# An antibody Fv against a Streptosporangiales carrier domain

The binder covers a mostly helical face of a carrier domain-containing protein from Streptosporangiales. This surface brings together an N-terminal helix, the end of a central helix with its following loop, and the C-terminal helix where it runs into the tail.

Target sequence: MTAVPDPGPHADLRRWLIERVAVYLRRPPAEIDPTVKLRAYGLDSIHALSLCVDVEEAVGLLVEPTLAWDHPTIDDIAAHLADLLSGDRTGQGPADTD

Starting Fv: VH: QVQLQESGPGLVKPSETLSLTCTVSGFFASVNTIHWVRQAPGKGLEWLGVIYNDRGTNYNTPFTSRLTISVDTSKNQFSLKLSSVTAADTAVYYCARSIQRAFYHWGQGTLVTVSS VL: EIVLTQSPDFQSVTPKEKVTITCRASQSVSSYLHWYQQKPDQSPKLLIKHASTLHSGIPSRFSGSGSGTDFTLTINSLEAEDAATYYCQQSYNDPLTFGQGTKLEIK

All structures and outcomes here reflect a computational model's reading of the interface, and none comes from an experiment. Heavy- and light-chain residues carry the prefixes H: and L:, while target residues have none. Numbering is sequential along each chain. Each mutant is built on the running best and compared with it.

## The CDR3 loops and their surroundings

The first mutant combines H:p.Ile34Val, H:p.Tyr104Trp and L:p.Asp94Glu. H:Ile34 has no stable target contact, H:Tyr104 rests against Leu61, and L:Asp94 hydrogen-bonds to Thr90. Predicted binding is weaker. The model cannot place this mutant reliably, so no contacts explain why these conservative changes cost something.

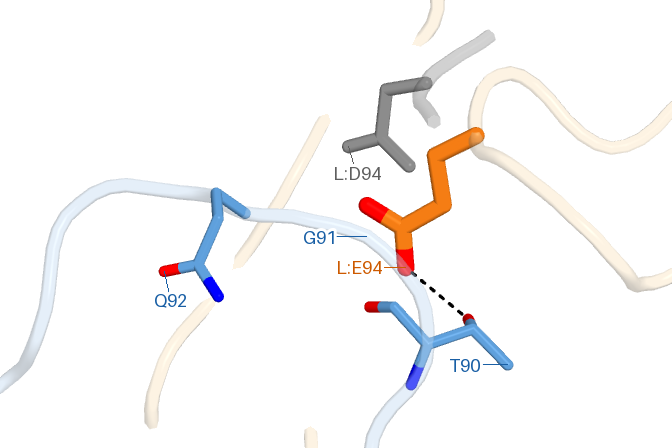
L:p.Asp94Glu, with the old side chain in gray, the new one in orange, and target residues Thr90, Gly91 and Gln92 in blue. In every panel, a dashed line is a polar contact in that particular model; a bond that most other predictions lack is treated as absent in the text.

Next come H:p.Phe28Arg, H:p.Gln100Leu and L:p.Asn93Leu. H:Phe28 lies against Asp12, H:Gln100 grazes Leu84, Gly87 and Asp88, and L:Asn93 just reaches Thr90. The mutant is inferior by the score and has no dependable docking geometry. Losing the aromatic ring is one possible cause.

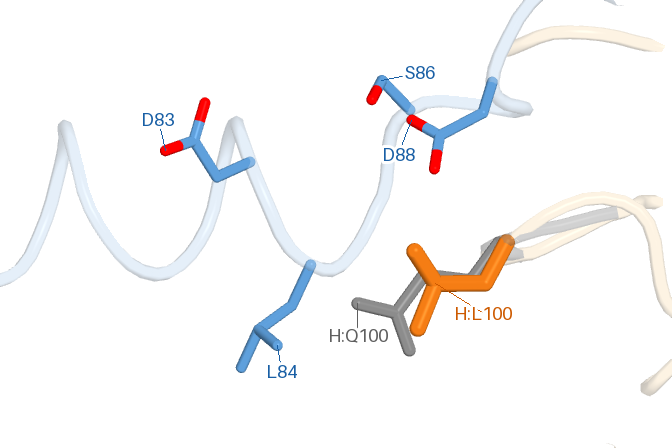
H:p.Gln100Leu, overlaid on the earlier pose, near Asp83, Leu84, Ser86 and Asp88.

## Heavy-chain loops across the helices and tail

H:p.Asn53Tyr, H:p.Thr57Arg and H:p.Ser98Arg enlarge three small polar residues. H:Asn53 only brushes Ser86, and the other two make no consistent contact. The combination is predicted to stabilize the complex and becomes the running best.

The pose shifts. H:Tyr53 lies against Pro9, Leu85, Ser86 and Arg89 and hydrogen-bonds to the Ser86 backbone. H:Arg57 forms a salt bridge with the target's Asp98, while H:Arg98 forms one with Asp88 and hydrogen-bonds to its backbone and to Thr90. H:Asn32 gains a bond to the Ala58 backbone as H:Arg97 loses its bond to Val59. Added packing and charge pairing probably both help, although their shares cannot be separated.

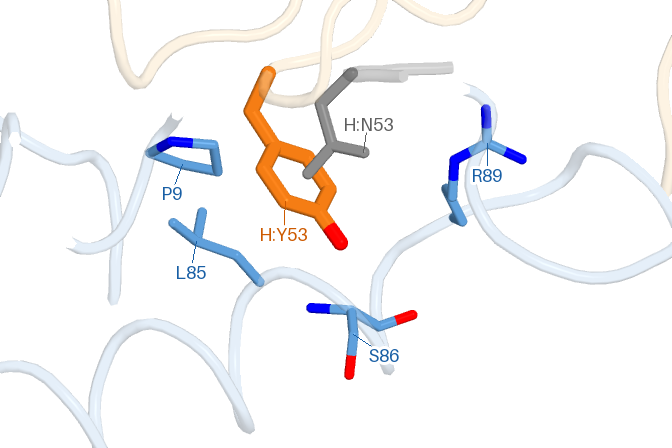
H:p.Asn53Tyr with Pro9, Leu85, Ser86 and Arg89.

Another mutant carries H:p.Arg55Gly, H:p.Arg98Phe and L:p.Asp94Glu. H:Arg55 pairs with Asp6 and Asp12, H:Arg98 holds Asp88 and Thr90, and L:Asp94 meets Thr90 and Gly91. Predicted binding is far weaker, with no reliable pose. Removing positive charges that face aspartates is a likely reason.

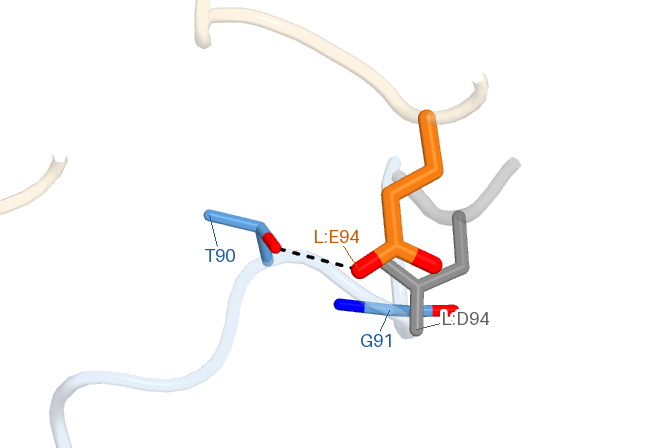
L:p.Asp94Glu beside Thr90 and Gly91.

H:p.Ser30Pro, H:p.Ile99Lys and H:p.Arg101Trp arrive together. H:Ser30 hydrogen-bonds to Asp12, H:Ile99 touches Gly60, and H:Arg101 bonds to Asp88 and the Arg89 backbone while resting on Thr90. This mutant is far superior by the score, and all three mutations are carried forward.

H:Pro30 sits against Asp12, H:Lys99 adds a salt bridge to Glu56, and H:Trp101 lies on Asp88 and bonds to its backbone. Nearby, H:Phe28 gains packing against Asp12 and Ala58, and H:Gln100 bonds to the Gly60 backbone. Proline may hold CDR-H1 in a useful shape, but this mutant alone cannot assign the credit.

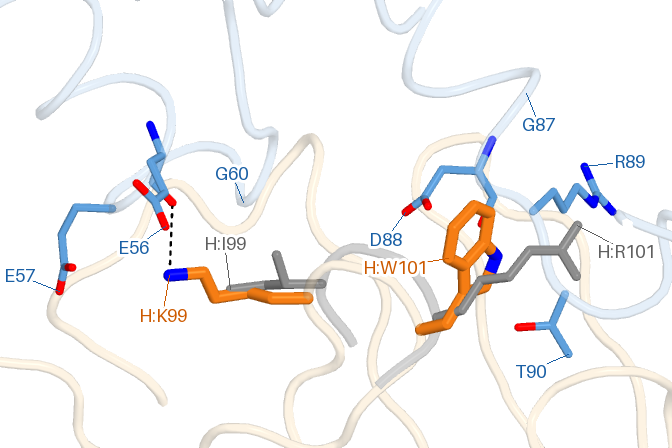
H:p.Arg101Trp and H:p.Ile99Lys with Glu56, Gly60, Asp88, Arg89 and Thr90.

## The Asp88–Thr90 stretch

H:p.Asp54Asn, H:p.Arg55Tyr and H:p.Arg98Tyr replace charged side chains with neutral ones. H:Asp54 pairs with Arg89, H:Arg55 with Asp6 and Asp12, and H:Arg98 with Asp88. The set is predicted to be severely damaging, and the docking becomes uncertain. Hydrogen-bonding groups apparently cannot stand in for all these charges at once.

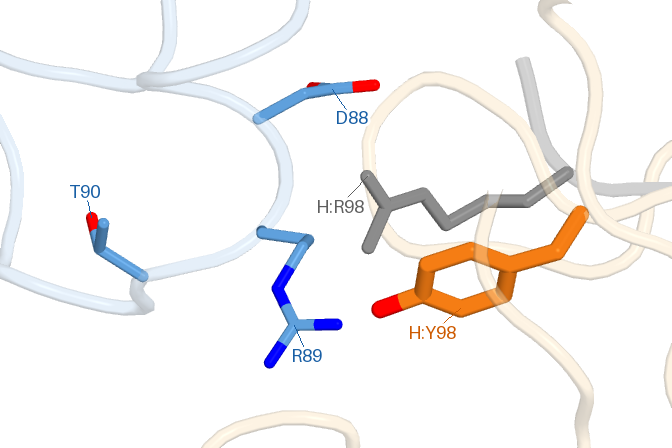
H:p.Arg98Tyr beside Asp88, Arg89 and Thr90.

The next mutant joins H:p.Asp54Arg, H:p.Gly56Ile and L:p.Tyr92Asn. Arg89 forms a salt bridge with H:Asp54 and lightly touches H:Gly56, while L:Tyr92 has no regular partner. Predicted binding is much weaker, and no trustworthy pose emerges. The new arginine may repel Arg89, and isoleucine may strain a turn suited to glycine.

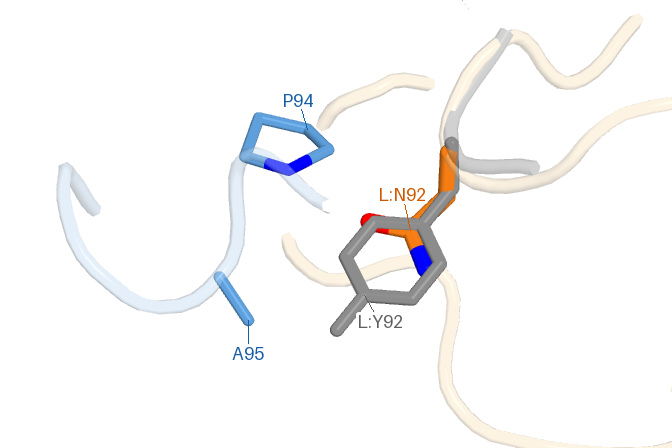
L:p.Tyr92Asn, overlaid on the earlier pose, with the target's Pro94 and Ala95.

H:p.Trp101Arg alone restores the starting residue where tryptophan lies on Asp88 and bonds to its backbone. The reversion is predicted to be advantageous and becomes the running best. H:Arg101 now rests against Thr90, and a flexible cation may suit the acidic tail better than a bulky ring. The earlier large gain therefore seems to arise despite the tryptophan.

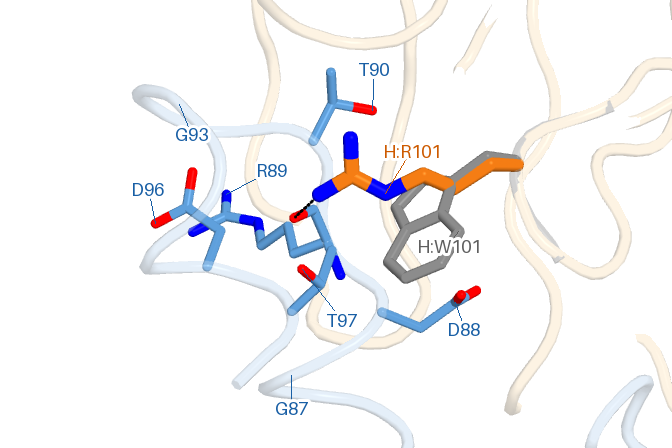
H:p.Trp101Arg with tail residues including Asp88, Arg89, Thr90 and Asp96.

H:p.Tyr52Val shortens a side chain that leans on Arg89. It is predicted to destabilize the complex. Valine scarcely reaches Arg89 and Asp98, the pose shifts, and H:Tyr53 loses its packing against Pro9 and Leu85 and its bond to Ser86. The H:Tyr52 ring probably helps to seat the whole loop.

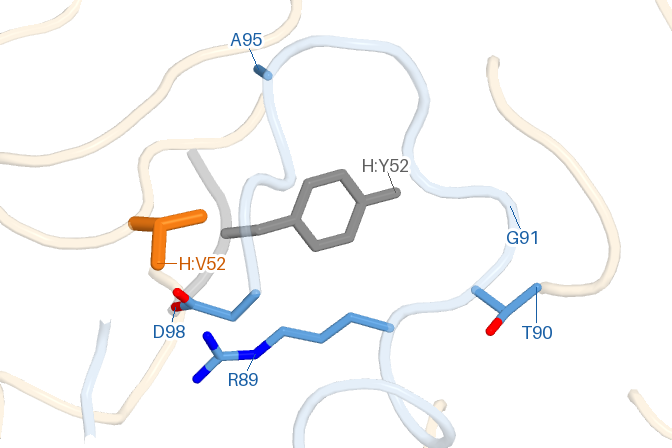
H:p.Tyr52Val with Arg89, Thr90, Gly91, Ala95 and Asp98.

## CDR-H1 at the N-terminal helix

H:p.Phe28Leu changes a residue that touches Asp12, Trp16 and Ala58 and shares a backbone hydrogen bond with Ala58. The result is inferior by the score. Leucine keeps the Trp16 and Ala58 contacts but loses Asp12. Despite contacts gained elsewhere, the broader ring seems to cover this patch better.

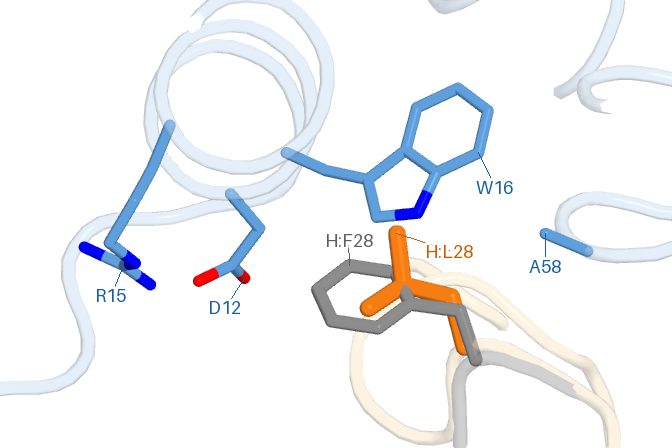
H:p.Phe28Leu with Asp12, Arg15, Trp16 and Ala58.

H:p.Pro30Asn puts an amide where proline meets Asp12. Predicted binding is weaker, even though asparagine keeps that packing and adds a hydrogen bond to Asp12. The contacts do not explain the loss, which suggests that proline matters by restraining the loop.

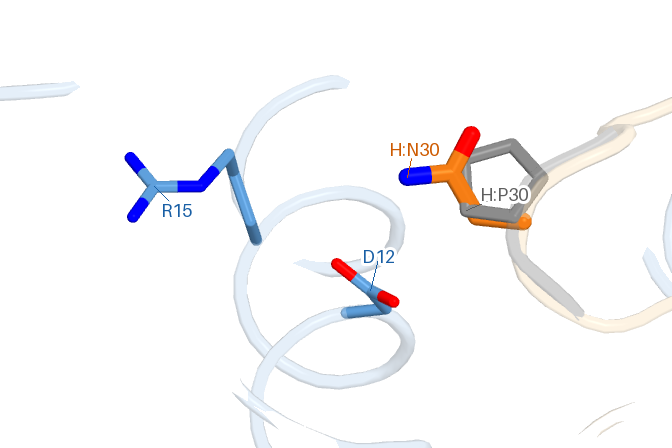
H:p.Pro30Asn beside Asp12 and Arg15.

## CDR-H2 between Pro9 and Leu85

H:p.Tyr53Val, H:p.Asp54Asn and H:p.Arg55Lys alter consecutive residues. H:Tyr53 spans Pro9, Leu85 and Ser86, H:Asp54 touches Pro9 and pairs with Arg89, and H:Arg55 bridges Asp6 and Asp12. By the score, the mutant is far inferior, and its placement is unreliable. Keeping a positive charge at H:55 does not appear sufficient when the neighboring ring and acid are gone.

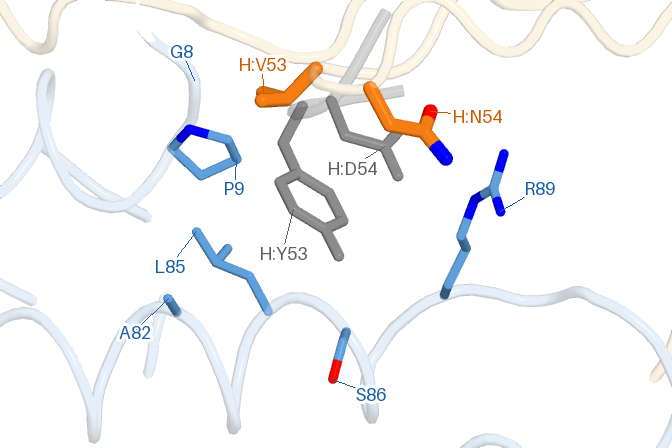
H:p.Tyr53Val and H:p.Asp54Asn, overlaid on the earlier pose, with Pro9, Leu85, Ser86 and Arg89.

H:p.Tyr53Thr and H:p.Arg55Gly change the same helix-spanning ring and aspartate-binding arginine, while L:p.Asn93Ser changes a residue that skims Thr90. Together they are predicted to destabilize the complex greatly. The model settles on no convincing arrangement, plausibly because the shorter CDR-H2 residues cannot reach their former partners.

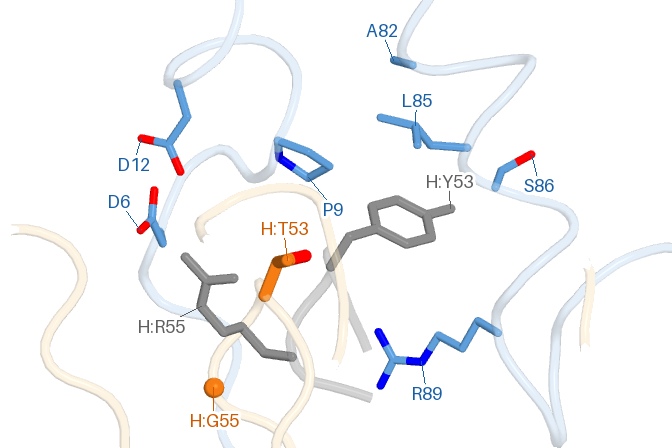
H:p.Tyr53Thr and H:p.Arg55Gly with Asp6, Pro9, Asp12, Leu85 and Ser86.

A further mutant combines H:p.Gly26Lys, H:p.Tyr53Val and L:p.Tyr32Thr. H:Gly26 grazes Glu57, H:Tyr53 contacts Pro9, Leu85 and Ser86, and L:Tyr32 has no lasting contact. Predicted binding is far weaker. H:Val53 only brushes Pro9 and Leu85, H:Lys26 hardly engages Glu57 and Ala58, and L:Thr32 gains no partner. CDR-H3 also loses its Glu56 salt bridge and the H:Gln100 contacts with Gly60 and Leu62. Lost ring packing may contribute, but so may the loss of glycine.

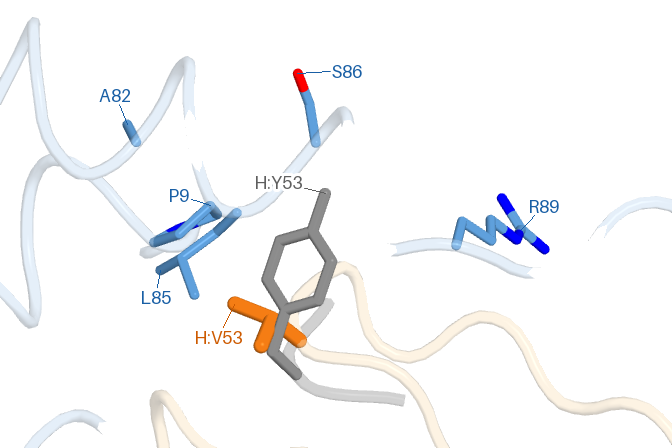
H:p.Tyr53Val with Pro9, Ala82, Leu85, Ser86 and Arg89.

## Around the end of the central helix

H:p.Lys99Gln comes with L:p.Asn93Gln and L:p.Asp94His. H:Lys99 pairs with Glu56 and touches Gly60, L:Asn93 grazes Thr90, and L:Asp94 rests on it. The combination is predicted to be damaging. H:Gln99 keeps only Gly60, and H:Gln100 leaves Leu62. L:His94 still meets Thr90, while L:Gln93 skims Thr90 through Gln92. The cost could come from either chain.

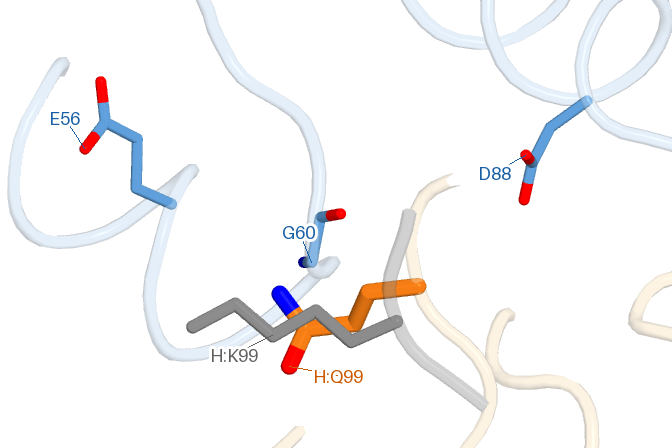
H:p.Lys99Gln with Glu56, Gly60 and Asp88.

H:p.Gly26Asp adds a side chain where glycine makes only glancing contact with Glu57. This mutant is far inferior by the score. Aspartate finds no stable partner, H:Phe28 loses Asp12 and Ala58, and H:Pro30 moves against Trp16 and Ala58. CDR-H1 may need glycine's backbone freedom, which would also fit the lysine-containing mutant. Repulsion from Glu57 could add to the cost.

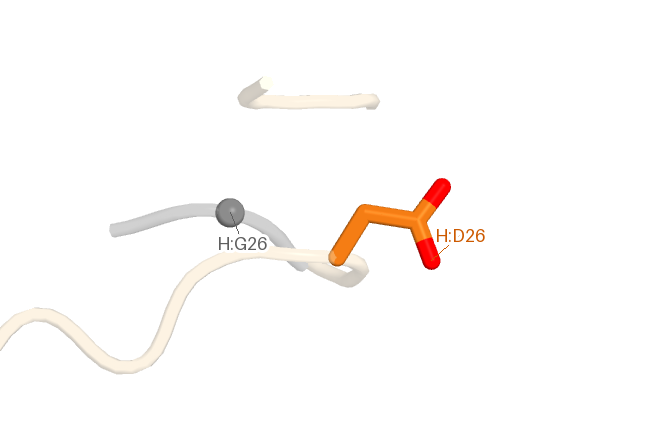
H:p.Gly26Asp, with the old binder overlaid on the new pose and no target residue close enough to draw.

H:p.Tyr53Asn, H:p.Arg98Gly and H:p.Lys99Ile span two loops. The tyrosine covers Pro9, Leu85 and Ser86, the arginine holds Asp88 and Thr90, and the lysine meets Glu56 and Gly60. The set is predicted to be highly damaging and yields no credible pose. Losing both grips on the C-terminal helix is a plausible cause.

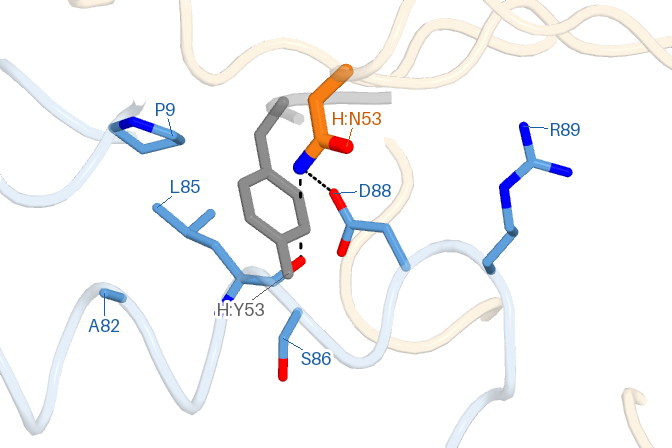
H:p.Tyr53Asn with Pro9, Leu85, Ser86, Asp88 and Arg89.

H:p.Lys99Ile on its own replaces the lysine that pairs with Glu56 and touches Gly60. It is predicted to be tolerated, with essentially no change, and the running best keeps lysine. Isoleucine retains only Gly60, and H:Gln100 loses its bond there, while H:Tyr53 gains Arg89 and H:Arg101 bonds to Asp88. The Glu56 salt bridge thus appears dispensable.

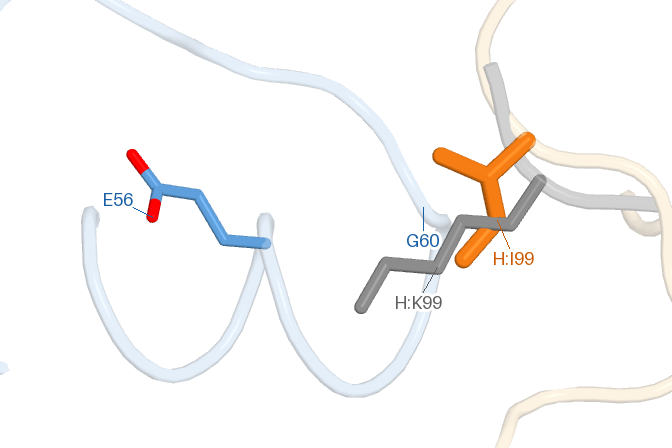
H:p.Lys99Ile beside Glu56 and Gly60.

## The whole interface

The overall best design carries H:p.Ser30Pro, H:p.Asn53Tyr, H:p.Thr57Arg, H:p.Ser98Arg and H:p.Ile99Lys, with an unchanged light chain. Its predicted binding is far stronger than that of the starting Fv, and its interface is modelled with confidence.

Its sequence: VH: QVQLQESGPGLVKPSETLSLTCTVSGFFAPVNTIHWVRQAPGKGLEWLGVIYYDRGRNYNTPFTSRLTISVDTSKNQFSLKLSSVTAADTAVYYCARRKQRAFYHWGQGTLVTVSS VL: EIVLTQSPDFQSVTPKEKVTITCRASQSVSSYLHWYQQKPDQSPKLLIKHASTLHSGIPSRFSGSGSGTDFTLTINSLEAEDAATYYCQQSYNDPLTFGQGTKLEIK

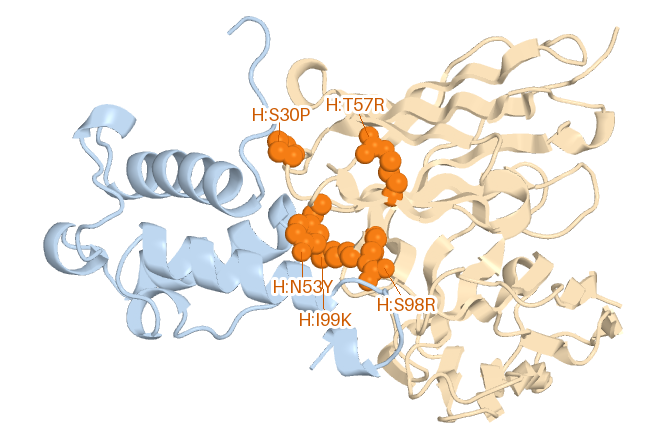
The final complex, with the target in pale blue, the binder in pale orange and the side chains that differ from the start as orange spheres.

The predictions favor aromatic rings at H:28 against Asp12, Trp16 and Ala58, at H:52 against Arg89, and at H:53 across Pro9, Leu85 and Ser86. Around these, they favor complementary charges: H:Asp54 for Arg89, H:Arg55 for Asp6 and Asp12, and H:Arg98 for Asp88. The evidence for H:53 and these charges comes only from combined mutations. Single mutations support glycine over aspartate at H:26 and proline over asparagine at H:30, probably for loop shape, and arginine over tryptophan at H:101. H:99 accepts either lysine or isoleucine.

The predictions disfavor shrinking those rings, neutralizing or reversing the charges at H:54, H:55 and H:98, and giving up a loop-shaping residue for a charge or an extra hydrogen bond.